# Fitting a minibinder to large subunit GTPase 1 homolog

This site on large subunit GTPase 1 homolog poses a mixed chemical problem: a strand offers backbone hydrogen bonds, while hydrophobic side chains lie around it among charged ones. A 69-residue minibinder has to accommodate all three.

Target sequence: KQFLRIPRRPPWDESTSPEVLQQNERDSFLLWRRELARLEEEQKLILTPFERNLDFWRQLWRVIERSDVVVQIVDARNPLLFRCPDLEKYVNEVSVHKVNMLLLNKADLLTREQRRAWARYFQKEGIRAVFWSALAEAQRLEAEEKVIYGAGLQ

Starting binder: GELRLRFYWFRVRPDGSIEVSDAEDALRDFFGDEDELLELFKRLVPDRDYTVAFLFMSYSSDPSDLRRR

This is the structural model for those sequences.
């Protein structure tokens, strides 16, 4: 099954009235939904059941535009399950100066060798991966010692 | 109900202010409090005046628990 592109926010600038912007966003979103339906029909695919509520996508578009760094949080045990490469592409389409990162959560469940292998994989993919563990942070506070997994592996 | 896959998000600004999506419970499950989130934020962008958006995918009626057990 082929991953679909997420819907893009249509171009806008300071001369775009709120009413025109809202209409353009609705029109672009409906076009995206029609493309999904076409792909399902033509290629006999069962596609990822992405959210169909336009307001969700409006929020996401604004969040990306208003941020300098966009971090996808994934589970370190299976990072590719919910990683969305098209989101990373969209972020760079919005601005080449925006930075994509992955936060590999629950990293304490991996061995050092597994973390190194993932770090090399994402380095070759061209995206910065940071390992994080809330458990290690809680243990650090209990022990009053400094074990900082979130800063440790790139 | 049909489950739909969406992004949940929270944003941290350079002044430490935090904006969250309508799934604030998922944020609290990931971080025990705002201090932990701010510590992560500082580690990611220690000397920069950057706003960071954190996003994760989950089903709309069953957000994943991102926090360790």
């Amino acid at each position: 099954k082929q991953f679909l592109r997420i819907p893009r926010r249509p171009p806008w600038d300071e001369s775009t009235s709120p009413e025109v912007l809202q209409q353009n966003e609705r029109d672009s979103f409906l076009l995206w939904r029609r493309e999904l339906a076409r792909l399902e029909e033509e290629q006999k695919l069962i596609l990822t059941p992405f959210e169909r509520n336009l307001d969700f996508w409006r929020q996401l578009w604004r969040v990306i535009e208003r941020s300098d760094v966009v971090v996808q949080i994934v589970d370190a045990r299976n990072p590719l399950l919910f990683r969305c490469p098209d989101l990373e592409k969209y972020v760079n389409e919005v601005s080449v100066h925006k930075v994509n990162m992955l936060l590999l959560n629950k990293a304490d469940l991996l061995t050092r060798e597994q973390r190194r292998a993932w770090a090399r994989y994402f380095q070759k993919e061209g995206i910065r991966a940071v390992f994080w563990s809330a458990l290690a942070e809680a243990q650090r506070l209990e022990a009053e010692e400094k074990v900082i997994y979130g800063a440790g592996l790139q | 109900g049909e489950l739909r896959l969406r992004f949940y998000w929270f944003r941290v600004r350079p002044d430490g202010s935090i904006e969250v999506s309508d799934a604030e419970d998922a944020l609290r499950d990931f971080f025990g409090d705002e201090d932990e989130l701010l510590e992560l934020f500082k580690r990611l962008v220690p000397d920069r005046d950057y706003t960071v958006a954190f996003l994760f995918m989950s089903y709309s009626s069953d957000p994943s628990d991102l926090r360790r057990r």

Every structure and outcome here is computed, and none rests on a binding measurement. Substitutions are always in the binder. Each mutant is built from and compared with the reference, the best design so far.

## R43I+L44F

Problem: In helix 2, Arg43 touches target Trp132 and forms a salt bridge with Glu137, near Arg140. Binder Leu44 meets target Met101 and Val130. How is R43I+L44F predicted to fare?

Solution: It fares worse, so the starting design stays. Phe44 adds target Val71 and Leu103, but Ile43 keeps only target Trp132. The lost salt bridge may outweigh the added packing.

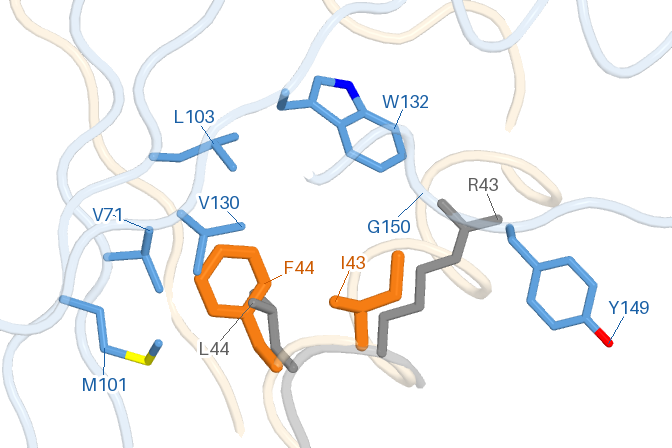
R43I+L44F near target Met101, Val130 and Trp132, with old side chains gray, new ones orange and target residues blue. Throughout, dashed lines are the polar contacts of just the one model drawn; the discussion ignores those that don't recur across predictions.

## Y50R+M57L

Problem: Loop residue Tyr50 rests on target Asp68 and Val69, and Met57 in strand 3 on target Phe82. Is Y50R+M57L expected to be a poorer binder?

Solution: No, it is predicted to bind better and becomes the reference. Arg50 keeps the same partners, Leu57 adds target Phe50, and binder Phe31 reaches target Ile73. Fuller aromatic packing or a positive charge near the aspartate could be responsible.

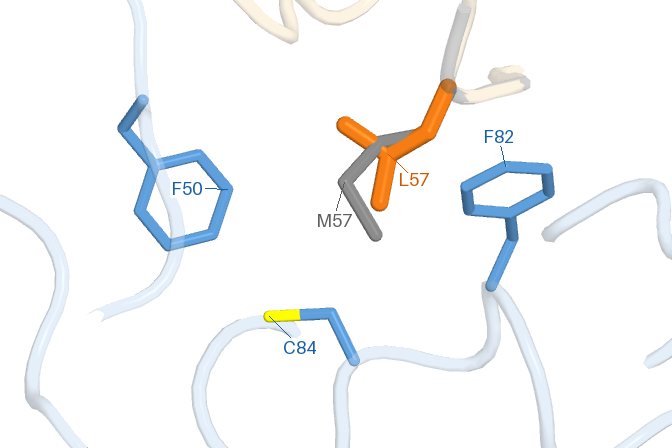
M57L beside target Phe50, Phe82 and Cys84.

## W9R+L40W

Problem: Trp9 in strand 1 covers target Val63, and Leu40 in helix 2 meets target Leu103 and Trp132. What would you anticipate from W9R+L40W?

Solution: A decline in predicted binding. The binder shifts, Arg9 lies near target Arg66, and Trp40 contacts target Val130, Phe131 and Trp132. Charge repulsion and excess bulk are both plausible causes.

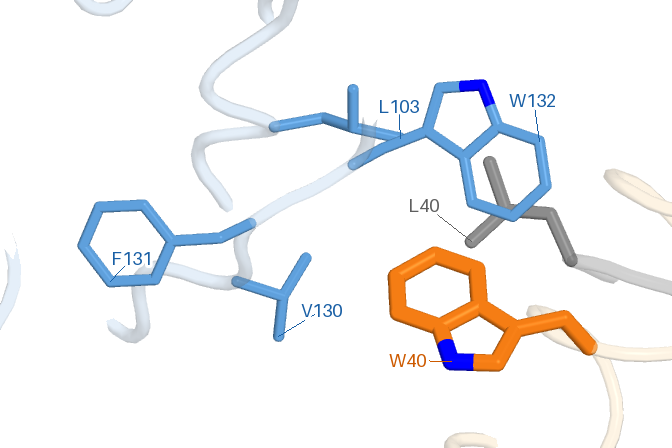
L40W with target Leu103, Val130, Phe131 and Trp132.

## F7N+F31H

Problem: Phe7 in strand 1 nestles among target Trp57, Leu60, Cys84 and Leu87. Binder Phe31, in helix 1, touches target Ile73, Leu103 and Trp132. How does F7N+F31H fare in the prediction?

Solution: Far worse, and the binder cannot be placed reliably. Putting polar groups into both hydrophobic patches probably removes important anchoring.

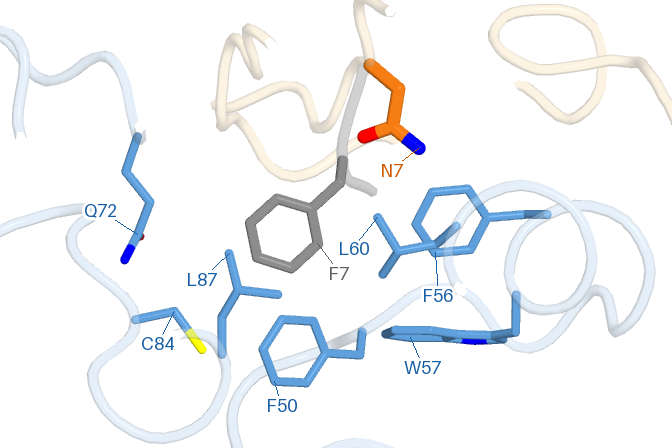
F7N overlaid on the reference pose, among target Trp57, Leu60, Cys84 and Leu87.

## R4Q+L57I

Problem: Arg4 in strand 1 lies against target Phe50, Glu51 and the like-charged Arg52, while binder Leu57 meets target Phe50 and Phe82. Is R4Q+L57I modelled as a poorer binder?

Solution: No, as roughly equivalent in predicted binding, and the reference stays. Gln4 touches only target Glu51, and Ile57 keeps both phenylalanines. Reduced repulsion may offset reduced packing.

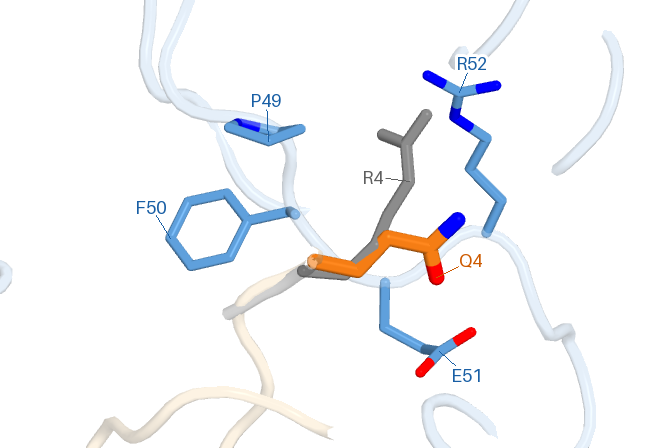
R4Q beside target Pro49, Phe50, Glu51 and Arg52.

## R4V+L55V

Problem: Arg4 still sits near target Arg52. In strand 3, Leu55 touches target Leu60, Val70 and Leu87 and pairs its backbone with Val71 and Ile73. What outcome would you expect from R4V+L55V?

Solution: A predicted improvement, and both substitutions are carried forward. Val4 contacts target Pro49 and Glu51, while Val55 retains the backbone pairing and meets target Val70 and Gln72. Binder Arg6 gains a salt bridge to target Glu51. Better charge matching and valine's preference for strands may both contribute.

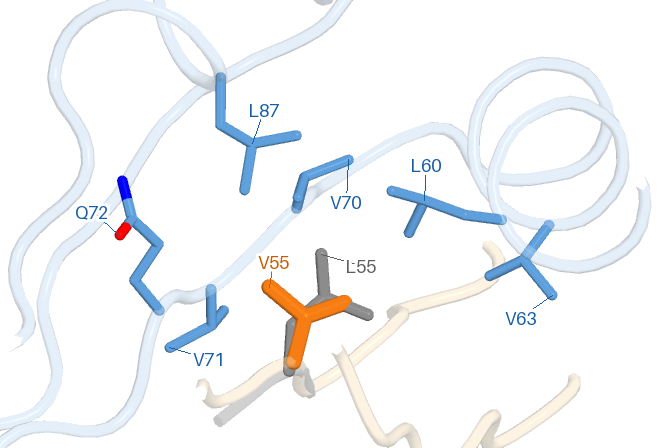
L55V among target Leu60, Val70, Gln72 and Leu87.

## L5E+R67L

Problem: Leu5 in strand 1 contacts target Thr48, Phe50 and Phe82, with backbone bonds to Pro49 and Glu51. Binder Arg67, in helix 3, has no lasting contact. How should L5E+R67L fare?

Solution: It is predicted to fare worse. Glu5 loses the phenylalanines and the bond to target Glu51, and Leu67 remains unengaged. A carboxylate in an aromatic patch is the likelier cause.

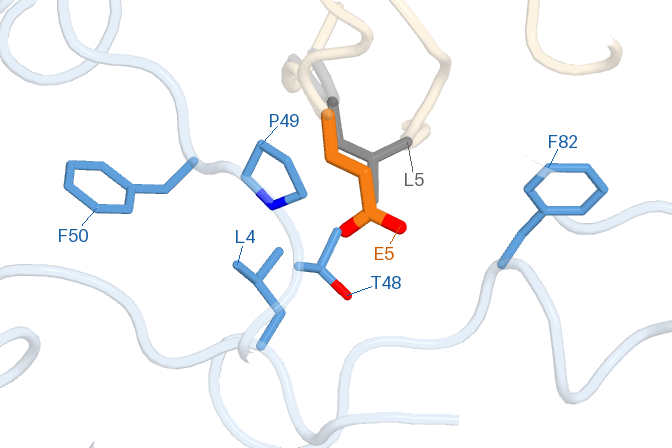
L5E near target Thr48, Pro49, Phe50 and Phe82.

## F54Y+F56N

Problem: Phe54 and Phe56 in strand 3 both lean on target Ile73, and the former also on Val71. Is F54Y+F56N predicted to bind more poorly?

Solution: Yes, its computed binding is far poorer. The new residues keep those partners, but the binder shifts and loses contacts elsewhere, including target Trp132. This nonpolar surface probably compensates polar groups poorly for leaving water.

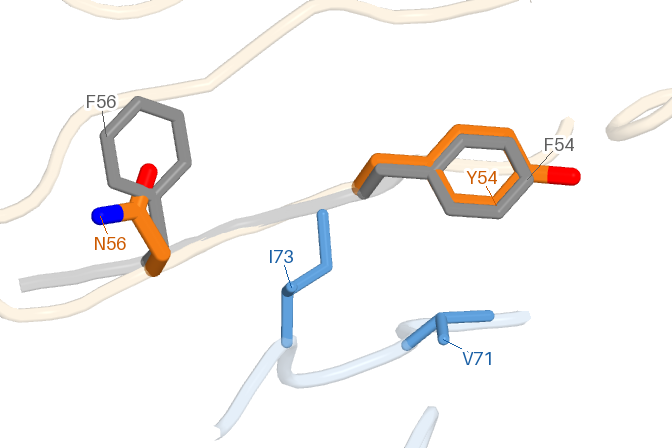
F54Y+F56N against target Val71 and Ile73.

## E36W+R43V

Problem: Glu36 in helix 2 touches target Leu135 and hydrogen-bonds to its backbone. Binder Arg43 now has no consistent partner. What would you anticipate from E36W+R43V?

Solution: A decline in modelled binding. Trp36 lies against target Trp132, Ala134 and Glu137, and Val43 grazes target Ile148 and Ala151. The new packing may not repay the lost hydrogen bond.

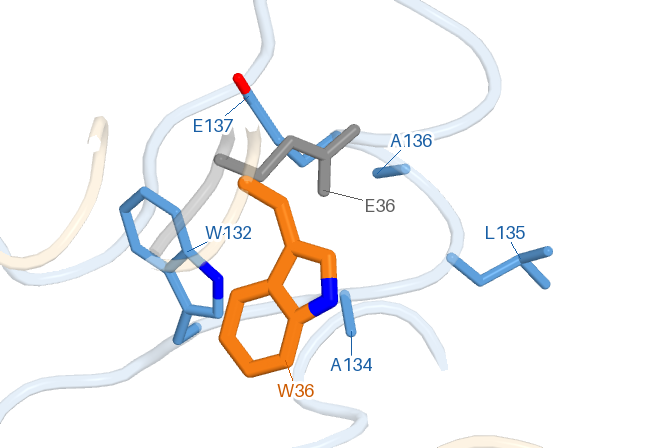
E36W with target Trp132, Ala134, Leu135 and Glu137.

## F31M+E36D

Problem: Phe31 spans target Ile73, Leu103 and Trp132, while binder Glu36 bonds to target Leu135. How is F31M+E36D expected to fare?

Solution: Worse. Met31 holds no persistent contact, and Asp36 touches target Ala134 without the hydrogen bond. Methionine may be too flexible to replace the ring, and aspartate too short to reach.

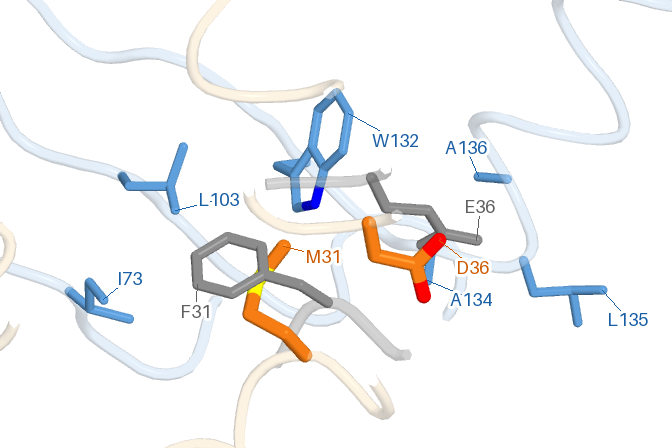
F31M+E36D near target Ile73, Leu103, Trp132 and Leu135.

## V4H+F31H

Problem: Val4 touches target Pro49 and Glu51, and binder Phe31 occupies the patch around target Leu103. Is V4H+F31H a poorer binder in the prediction?

Solution: Yes, it is predicted to be poorer. His4 only brushes target Phe50, and His31 leaves the patch to hydrogen-bond with target Lys106. Histidine seems too polar to reproduce the earlier packing.

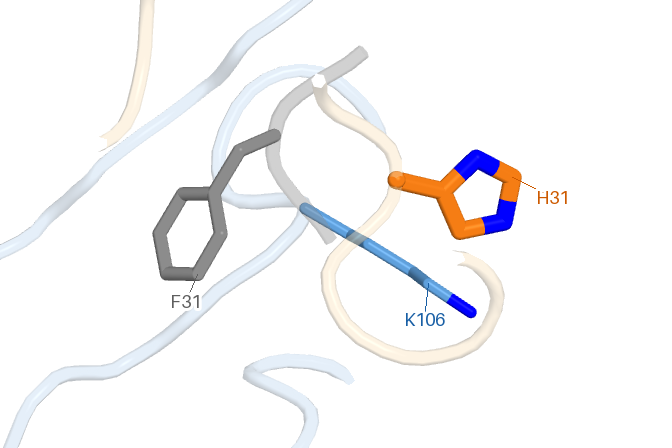
F31H beside target Lys106, with the reference overlaid on the mutant's pose.

## R6Y+E36Y

Problem: Arg6 in strand 1 touches target Phe56 and pairs with Glu51, while binder Glu36 engages target Leu135. What outcome would you expect from R6Y+E36Y?

Solution: A predicted decline. Tyr6 meets target Glu51 without a salt bridge, and Tyr36 lies on target Glu137, Ala138 and Leu141. The lost polar links probably matter, although binder Arg43 regains its bridge to target Glu137.

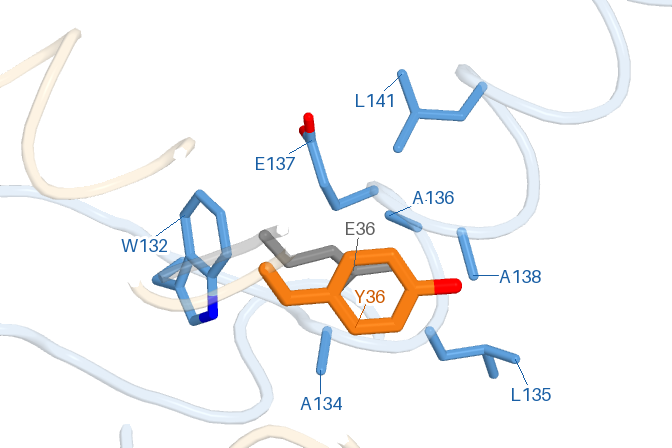
E36Y among target Leu135, Glu137, Ala138 and Leu141.

## R11Q+L40Y

Problem: Arg11 in strand 1 sits near the like-charged target Arg66, and binder Leu40 contacts target Leu103 and Trp132. How does R11Q+L40Y fare when modelled?

Solution: Far worse. Gln11 hydrogen-bonds to target Ser67 and the Val63 backbone, Tyr40 keeps the leucine's partners, and binder Glu36 loses its packing against target Leu135. These contacts do not explain so large a drop.

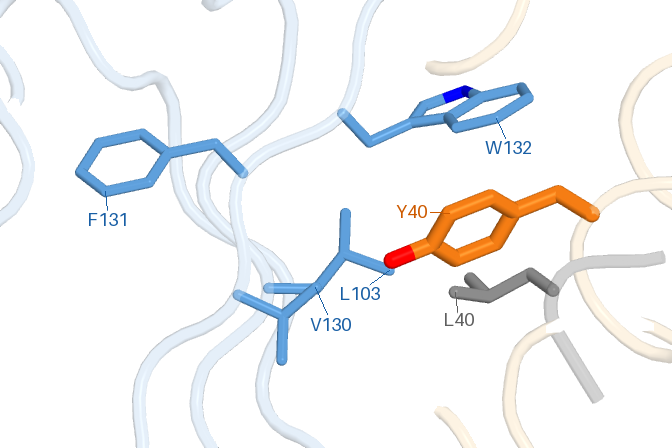
L40Y beside target Leu103, Val130 and Trp132.

## F30A+L57F

Problem: Phe30 in helix 1 covers target Ile73 and Asn105, and binder Leu57 meets target Phe50 and Phe82. Is F30A+L57F expected to bind more poorly?

Solution: Yes, predicted binding is far poorer. Ala30 just skims target Ala134, and Phe57 retains only target Phe82. The binder moves, drawing its Phe7 away from target Cys84 and Leu87. A gap at one position and crowding at the other could each contribute.

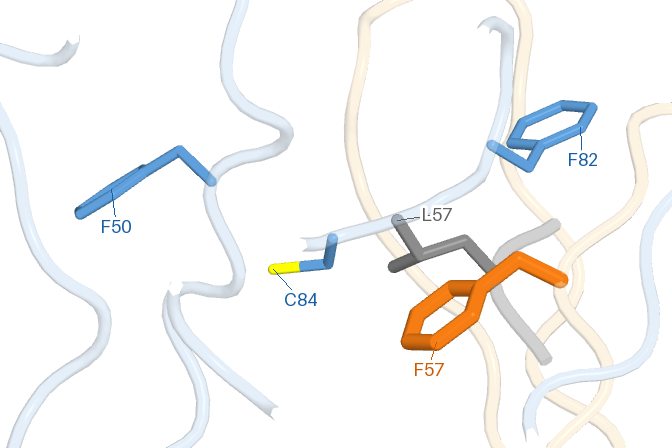
L57F with target Phe50, Phe82 and Cys84.

## R6K+F31N

Problem: Arg6 engages target Glu51 and Phe56, while binder Phe31 rests on target Ile73, Leu103 and Trp132. What would you anticipate from R6K+F31N?

Solution: A decline in computed binding. Lys6 keeps only target Phe56, and Asn31 finds no stable partner. Positive charge alone apparently does not secure the salt bridge, and a small amide likely leaves the hydrophobic patch unfilled.

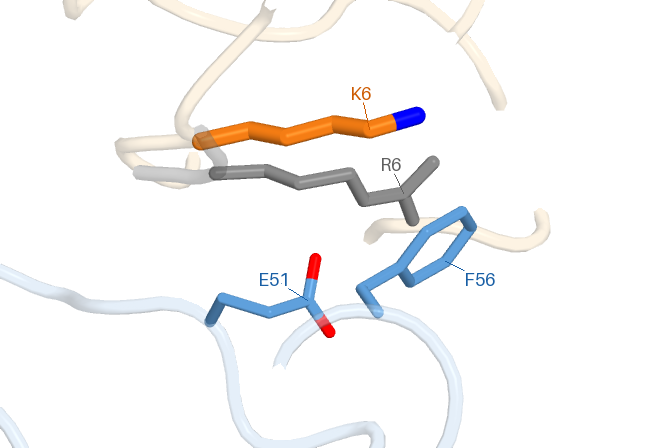
R6K near target Glu51 and Phe56.

## T51I+F56P

Problem: In strand 3, Thr51 touches target Ser67 and pairs its backbone with Asp68 and Val69. Binder Phe56 meets target Ile73. How is T51I+F56P predicted to fare?

Solution: Far worse, with no dependable bound arrangement. Proline lacks an amide hydrogen and restricts the backbone, so it probably distorts the pairing strand, though Ile51 may share the blame.

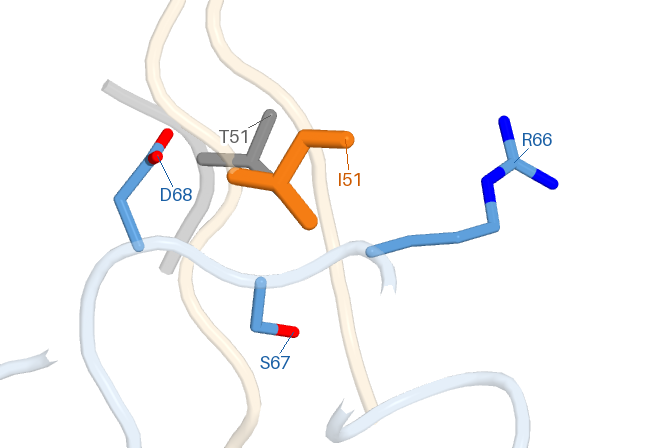
T51I beside target Arg66, Ser67 and Asp68.

## L44V+V52F

Problem: Leu44 lightly contacts target Val71, Met101 and Val130, and Val52 in binder strand 3 sits on target Val69. Is L44V+V52F modelled as a poorer binder?

Solution: Yes, the prediction is far poorer. The pose changes: Val44 reaches target Trp132, Phe52 stays on target Val69, and binder Phe31 loses target Leu103 and Trp132. Redistributing bulk may disturb how the binder's helices sit against its sheet.

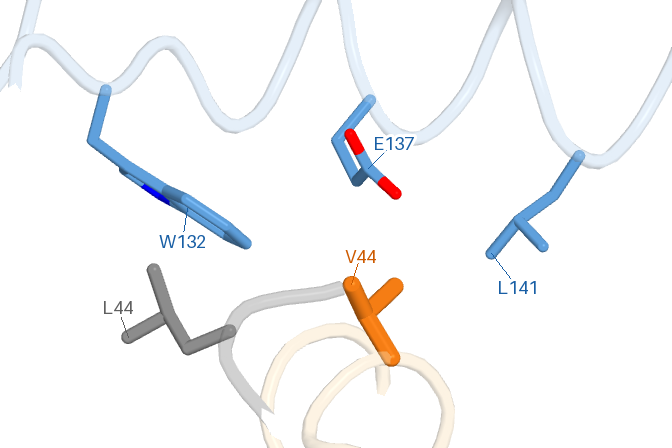
L44V near target Trp132, Glu137 and Leu141, with the reference overlaid on the mutant's pose.

## What this target wants from a binder

The best design by prediction carries R4V+Y50R+L55V+M57L. It ranks above the start, and its interface is modelled with confidence.

Final sequence: GELVLRFYWFRVRPDGSIEVSDAEDALRDFFGDEDELLELFKRLVPDRDRTVAFVFLSYSSDPSDLRRR

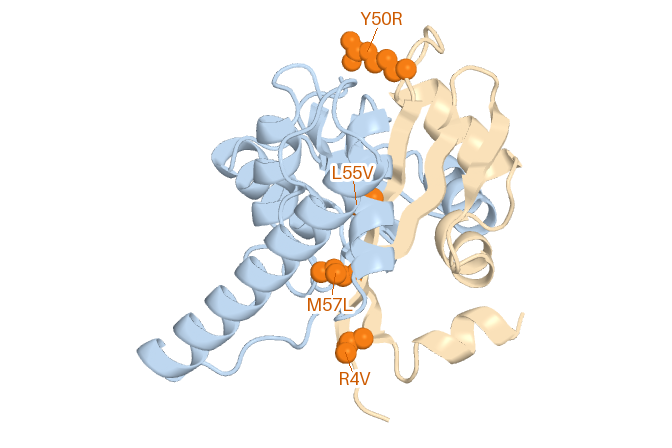
The final complex, with the target pale blue, the binder pale orange and side chains that differ from the start as orange spheres.

The predictions favor an intact strand 3, with binder Thr51, Ala53 and Val55 pairing along the target backbone from Asp68 to Ile73. Around it they favor hydrophobic binder side chains: phenylalanines at 7, 30, 31, 54 and 56, leucines at 5 and 40, and a branched aliphatic residue at 57 against target Phe50 and Phe82.

At the margins, they favor binder Arg6 for its salt bridge to target Glu51, binder Glu36 for its bond to target Leu135, and a small neutral residue at 4. Binder Arg50 is accommodated beside target Asp68.

They disfavor polar groups in the hydrophobic patches, proline in the pairing strand, and aromatic replacements at binder positions 36, 40, 44, 52 and 57. Because every mutant carries two substitutions, each preference for a single position remains an inference.